Interviewer: How does a binder cover a patch of prolines and tyrosines while also suiting the charged side chains around it, many of them arginines? That is the problem at this site on a cytochrome c oxidase subunit from Laurasiatheria.

The target sequence is: MLDVDSQKPPKGKWSTPPFDPRFPNQNQTRNCYQNFLDYHRCVKRMNRRGKSTQPCEYYFRVFHSLCPMSWVRRWTEQIQNGTFAGKI

The starting minibinder, 65 residues long, is: DLEDYSAEELREILIELLRRAIEKYEGINEDYVRIFKRMLKVFEKEDYEKEDYIFFIRPILINLQ

The two are predicted to dock like this:
């Protein structure tokens, strides 16, 4: 789950994410970041409890649709190195 | 307030929300429909803690608004 390259975004028609009313001002950076956080929080929580991480796929697909890959790679590296600023 | 529901009640709420999400996106975004259907199967087969159900309910409920 820590290998960013193994989690390439899906291609095609589904690249447009569902509208999220929490982010109505077209500030998709916050939307992107929130879904990235929720994915990693989801994975950590499910792994700790020994449960399937399959439900976390929703967050994965949303943030890959919203976030530039350079941001995803940087943030994932920061998580791996223990320097990520967000609470996971 | 979701905190006032039992884990069993939250499970049923999540299942219903997933069904509504599948219906909303059918014919619009089949990749999300597939994801929601897989989530539905997981929550029909396995029990989770109350906090887990709330974690998944919140974004789906918002999305259905």

Designer: The structures and effects I describe are a model's predictions, plausible but unverified by experiment. Each design is made from, and compared with, the best so far, called the reference. Residues are the binder's unless I assign them to the target.

Interviewer: My budget only covers predicted improvements in binding. Does D1S/D31V qualify?

Designer: It qualifies; predicted binding goes up, making this the reference. Position 1 has no lasting target contact either way. In helix 2, D31 rests against target W14, whereas valine only grazes target S15 and R61. Meanwhile, N29 and N63 gain hydrogen bonds to the target backbone at T16 and F19, respectively, so the benefit may be indirect.

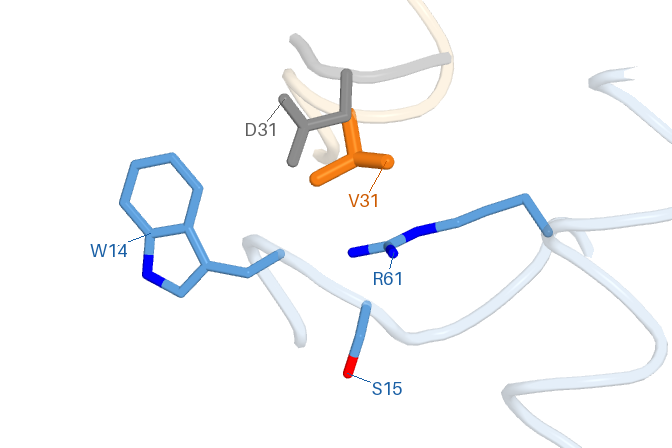
D31V is shown with the old side chain gray, the new one orange, and target W14, S15 and R61 blue. Each close-up shows one of several predicted models, with close polar atoms joined by dashes; the discussion ignores those that don't recur across predictions.

Interviewer: Is E30L/E46N/D52N predicted to bind worse than the reference?

Designer: Yes, far worse, and the model cannot place it reliably. In the reference, D52 on helix 3 forms salt bridges with target R45 and R49, while E30 and E46 make little or no contact. Neutralizing D52 is a plausible cause, though it is not tested alone.

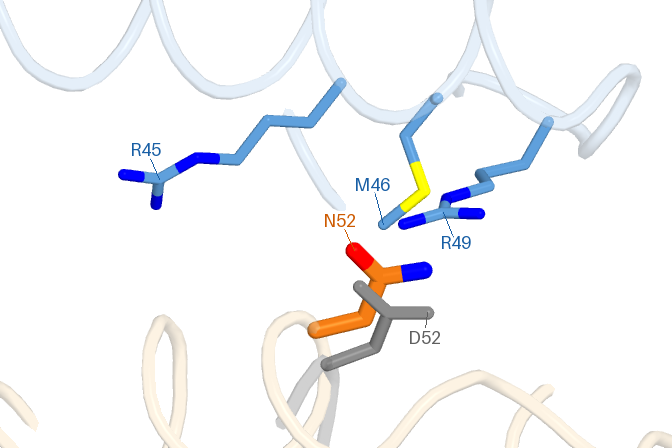
D52N is shown with target R45, M46 and R49.

Interviewer: I'm curious whether V42I/F55M/I62A is expected to hold the target more firmly.

Designer: Yes, more firmly in the model, and it becomes the reference. I42 keeps valine's contacts with target Q54 and P55, and the smaller A62 still meets target P21 and R22. M55 gives up phenylalanine's contact with target D38 but stays against target C42 and Y59. Such similar contacts do not explain the gain.

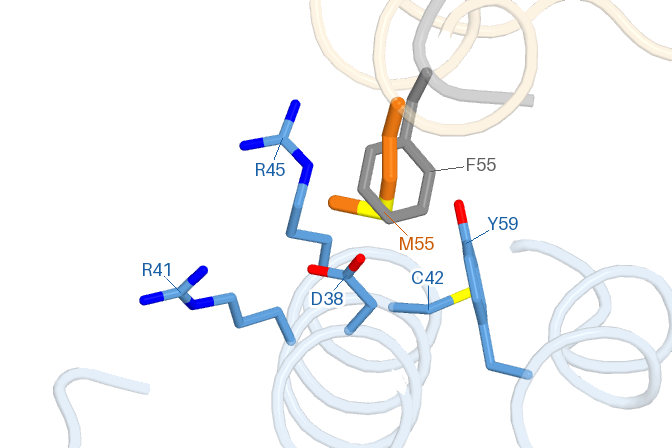
F55M is shown with target D38, R41, C42, R45 and Y59.

Interviewer: Can you tell me whether N29D/R38S damages the modelled interface?

Designer: Yes, predicted binding suffers. Loop residue N29 hydrogen-bonds to target S15 and T16, which aspartate merely brushes. Serine at 38, in helix 2, hydrogen-bonds to target Q54 but lacks arginine's salt bridge with target E57. Either loss could contribute.

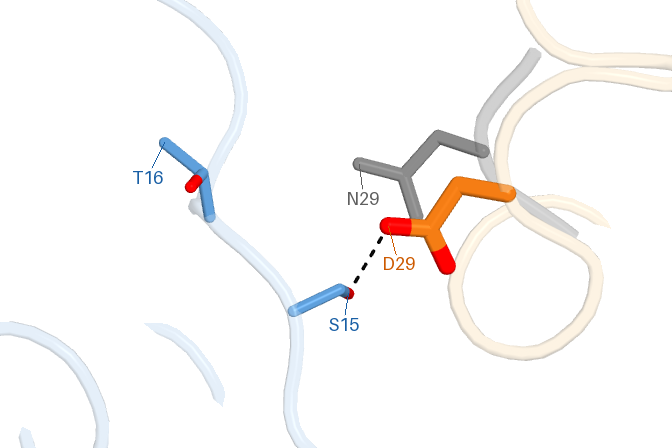
N29D is shown with target S15 and T16.

Interviewer: Before I order N29D/Y32M/D47G, is it expected to hurt binding?

Designer: No, it is predicted to be essentially neutral, and the reference stays. Y32 in helix 2 spans target S15, P17, P18, Y58, R61 and V62; methionine keeps only target Y58 and R61. A new salt bridge from D29 to target R61 may compensate. G47 preserves the hydrogen bond to target K51, which uses the binder's backbone and needs no side chain.

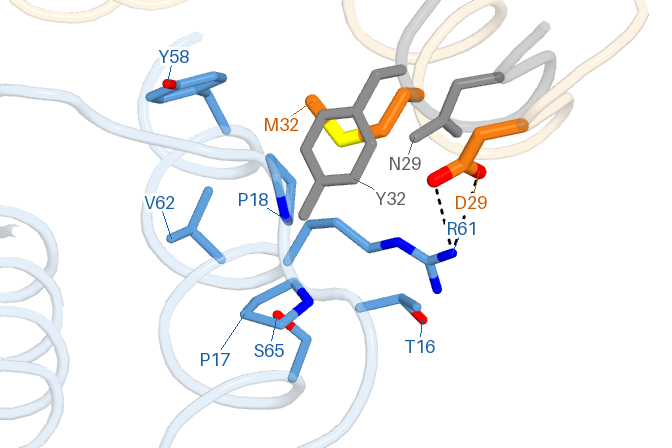
Y32M and N29D are shown with target residues including P17, P18, Y58 and R61.

Interviewer: Pick the word for predicted binding with just N29D/Y32M: stronger or weaker?

Designer: Neither; it is modelled as about equal. Methionine again covers less than tyrosine, but now D29 has no steady partner, so its salt bridge seems unnecessary for breaking even. E51 gains a salt bridge to target R45, which might offset some of the loss.

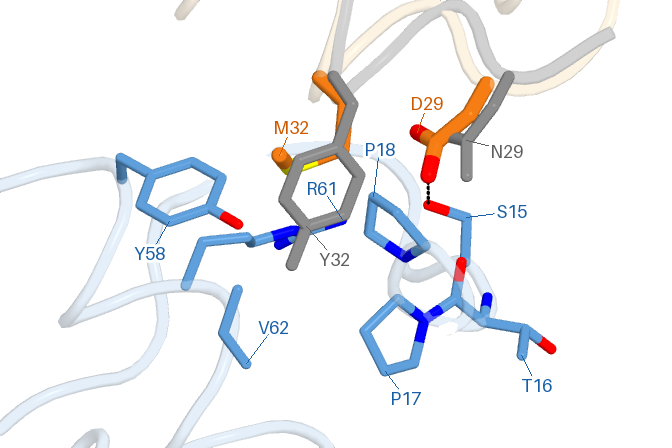
Y32M and N29D are shown with target residues including S15, T16, Y58 and R61.

Interviewer: Does Y25W/I35V/D52M earn a place in my budget?

Designer: It doesn't; predicted binding goes down. Tryptophan at 25 meets target P18 as tyrosine does. The shorter V35 no longer reaches target R61, and M52 trades salt bridges with target R45 and R49 for simple packing against target R45 and M46. Lost reach and lost charge are both suspects.

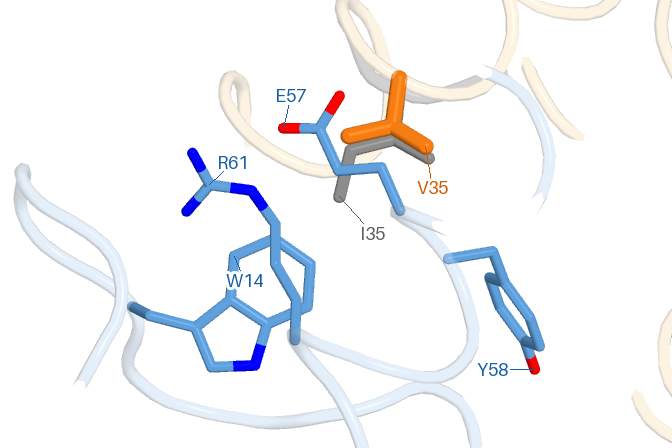
I35V is shown with target W14, E57, Y58 and R61.

Interviewer: Is Y32M/R38S computed to bind worse than the reference?

Designer: Yes, the prediction is worse, and the binder shifts on the target. M32 retains only target P18 and Y58, losing tyrosine's hydrogen bond to the backbone of target V62. S38 loses the salt bridge with target E57. Loosening helix 2 at both points may let it slide.

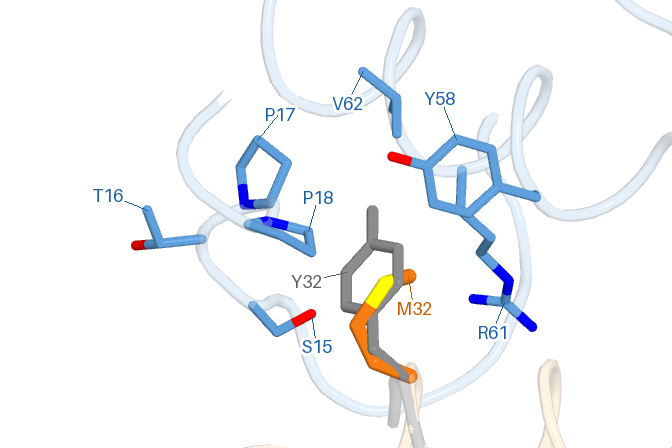
Y32M is shown with target residues including P17, P18, Y58 and V62.

Interviewer: Does D47G/N63D leave the target more firmly bound in the model?

Designer: No, it is predicted to bind less firmly. G47 again keeps its backbone bond to target K51. In helix 3, D63 loses the hydrogen bond to the backbone of target F19, perhaps because aspartate lacks asparagine's donor group. Contacts from Y25, N29 and Y32 to that same target loop also drop away.

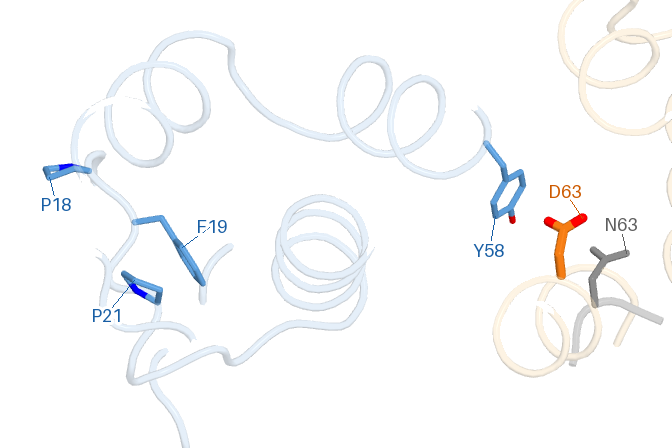
N63D is shown with target P18, F19, P21 and Y58.

Interviewer: Would E51S/F56Y/R58H damage the modelled interface?

Designer: Yes, predicted binding suffers greatly, though the contacts hardly show why. Positions 51 and 58 in helix 3 are marginal before and after, and Y56 keeps phenylalanine's contacts with target C42, P55 and Y59. Burying a hydroxyl there could be costly, but that is a guess.

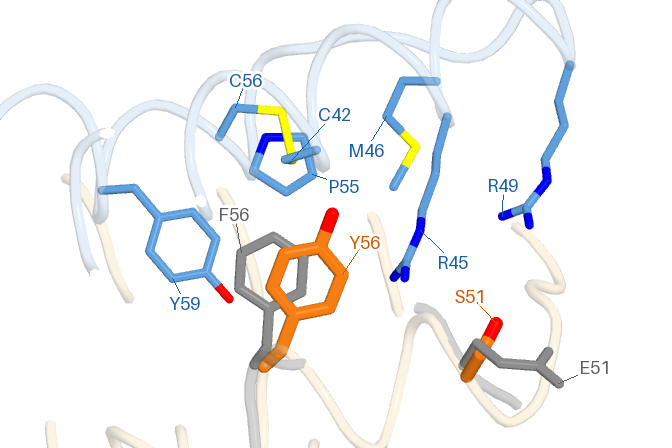
F56Y and E51S are shown with target residues including C42, R45, P55 and Y59.

Interviewer: Before N29D/N63D goes on the order sheet, does it hurt predicted binding?

Designer: No, it is computed to be essentially neutral, and is not kept. D63 again loses the bond to target F19, though it settles against target P18. D29 holds on to target S15 and pairs with target R61, while E51 pairs with target R45. These salt bridges may balance the loss.

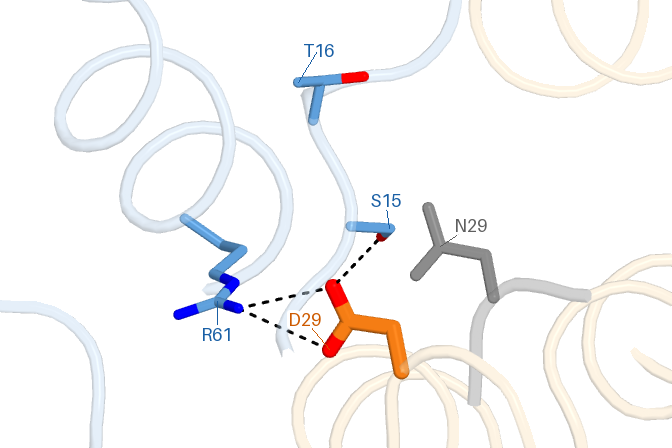
N29D is shown with target S15, T16 and R61.

Interviewer: Which word fits the prediction for Y25H/I35Q: stronger or weaker?

Designer: Stronger, in the model, so this becomes the reference. H25 in helix 1 keeps a ring against target P18. Q35 retains isoleucine's packing with target E57, Y58 and R61, and adds hydrogen bonds to target R61 and the backbone of target Q54. An amide that both packs and bonds plausibly suits this polar edge, even as R38 loses its salt bridge to target E57. H25 may share the credit.

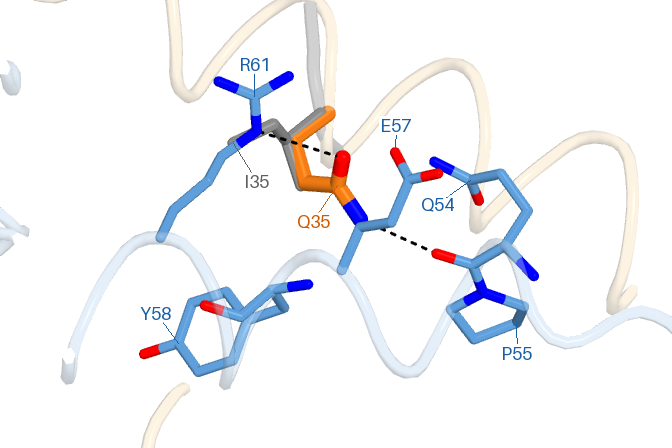
I35Q is shown with target Q54, P55, E57, Y58 and R61.

Interviewer: Does Y32M/Q35I qualify as a predicted improvement?

Designer: It doesn't; computed binding falls sharply. Returning to isoleucine removes Q35's hydrogen bonds, while M32 reaches only target W14 and Y58 and loses the bond to target V62. R38 regains its salt bridge, but that appears too little to replace them.

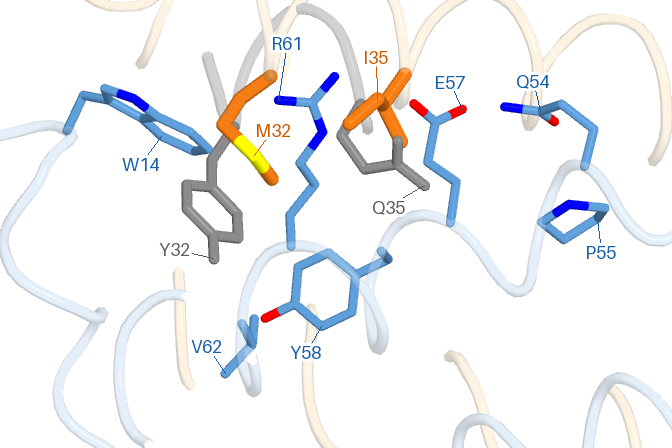
Y32M and Q35I are shown with target residues including W14, Q54, Y58 and R61.

Interviewer: Is Y32R/E49H expected to bind worse than the reference?

Designer: Yes, the prediction is far worse. R32 abandons tyrosine's broad contacts for target W14 and the backbone of target T16; a flexible cation probably substitutes poorly for a ring lying against prolines. In the loop, H49 still touches target R49 but loses glutamate's salt bridge.

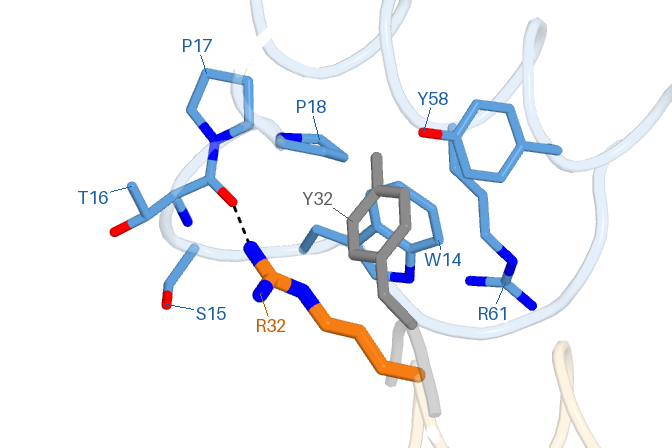
Y32R is shown with target residues including W14, T16, P18 and Y58.

Interviewer: I wonder whether R38I/D47Y gives a firmer predicted grip.

Designer: No, the modelled grip is less firm. Y47 keeps the backbone bond to target K51. I38 still meets target Q54 and removes a positive charge near target R61, which sounds helpful. However, Q35 loses both its packing and its hydrogen bond with target R61, possibly outweighing that relief.

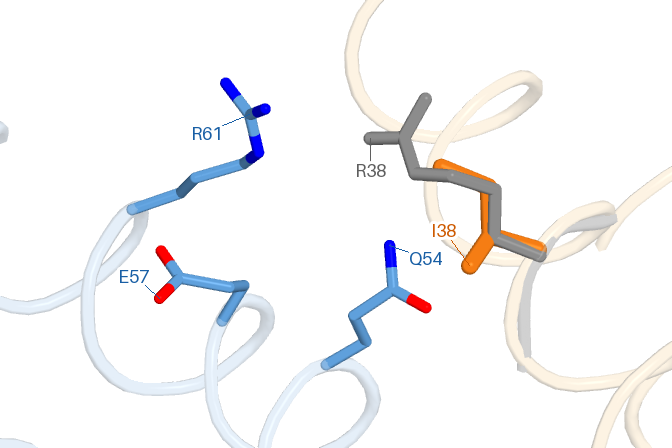
R38I is shown with target Q54, E57 and R61.

Interviewer: Can you say whether Y48L/E49M damages the modelled interface?

Designer: No damage is predicted; binding likely holds, and the reference stays. In the loop, L48 covers target M46 and K51 as tyrosine does, and M49 lies against target R49 without the salt bridge. Q35 again loses target R61, so that loss is not always decisive. A new hydrogen bond from E46 to the backbone of target S52 may compensate.

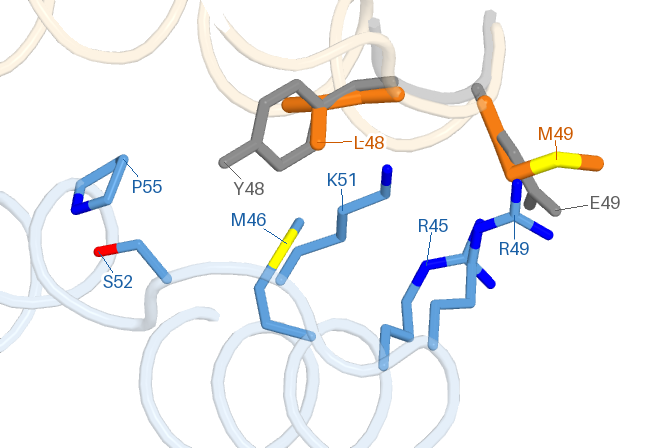
Y48L and E49M are shown with target residues including M46, R49, K51 and S52.

Interviewer: Before ordering Y32V/E49L, should I expect it to hurt binding?

Designer: Yes, predicted binding suffers badly. The short V32 touches target W14 and P18 but no longer reaches target Y58, R61 or V62. L49 loses the salt bridge to target R49. Since the previous design tolerates losing that bridge, I suspect position 32 more.

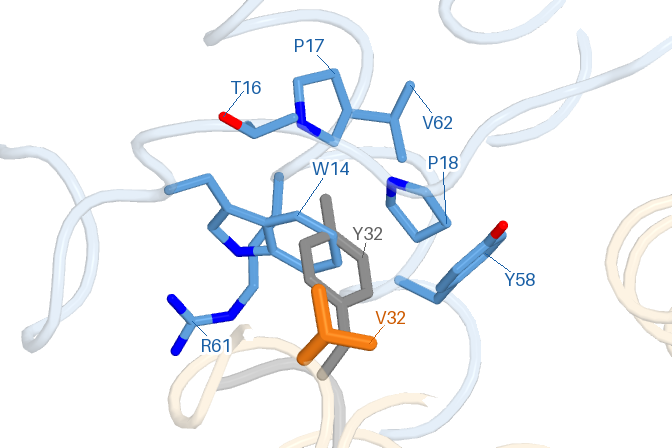
Y32V is shown with target residues including W14, P18, Y58 and V62.

Interviewer: Is predicted binding stronger or weaker with M39H/P59Y/N63F?

Designer: It is predicted to be much weaker, with no dependable bound arrangement. In the reference, M39 rests on target P55 and Y58, P59 meets target R22 and Y58, and N63 bonds to the backbone of target F19. Aromatic rings might crowd these places, but I cannot single out a mutation.

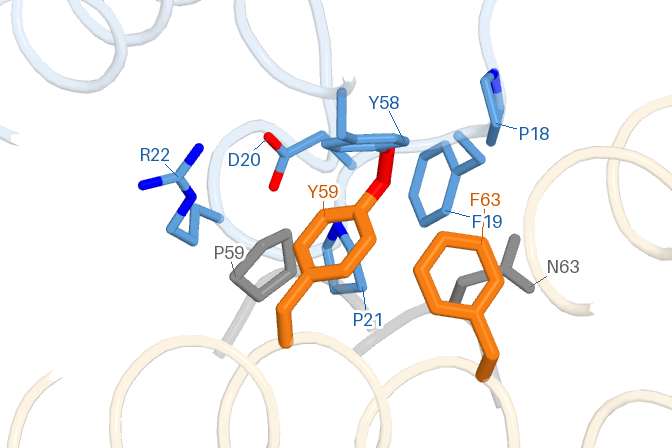
P59Y and N63F are shown with target residues including P18, F19, R22 and Y58.

Interviewer: Which design comes out best overall?

Designer: The one carrying D1S/Y25H/D31V/I35Q/V42I/F55M/I62A. It is predicted to bind far better than the start, with a confidently modelled interface.

Its sequence is: SLEDYSAEELREILIELLRRAIEKHEGINEVYVRQFKRMLKIFEKEDYEKEDYIMFIRPILANLQ

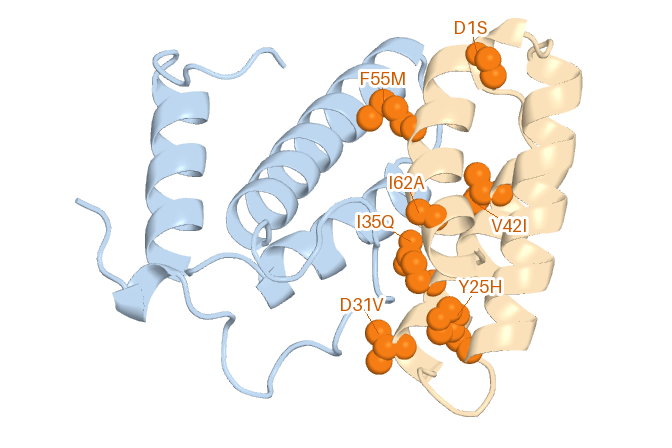
The final complex shows the target pale blue, the binder pale orange, and side chains that differ from the start as orange spheres.

Interviewer: What does this target want from a binder?

Designer: The predictions favor a nonpolar center built from helices 2 and 3, with F36, M39, I42, F43 and F56 covering the target around P55, Y58 and Y59. They favor tyrosine at 32, which links the target's proline-rich loop to its helix. Methionine there breaks even only in designs that also carry N29D, and those with valine or arginine fare much worse.

Around that center, they favor matched polar groups: glutamine at 35 for target Q54 and R61, an acid at 52 facing target R45, and asparagine at 63 for the backbone of target F19, although aspartate is tolerated alongside N29D. Position 47 bonds through its backbone, 48 and 49 accept leucine and methionine together, and alanine suffices at 62.

The predictions argue against designs that neutralize D52, replace R38, add a hydroxyl at 56, or put aromatic rings at 39, 59 and 63 together. Each of these mutations comes with others, so the individual warnings remain inferences.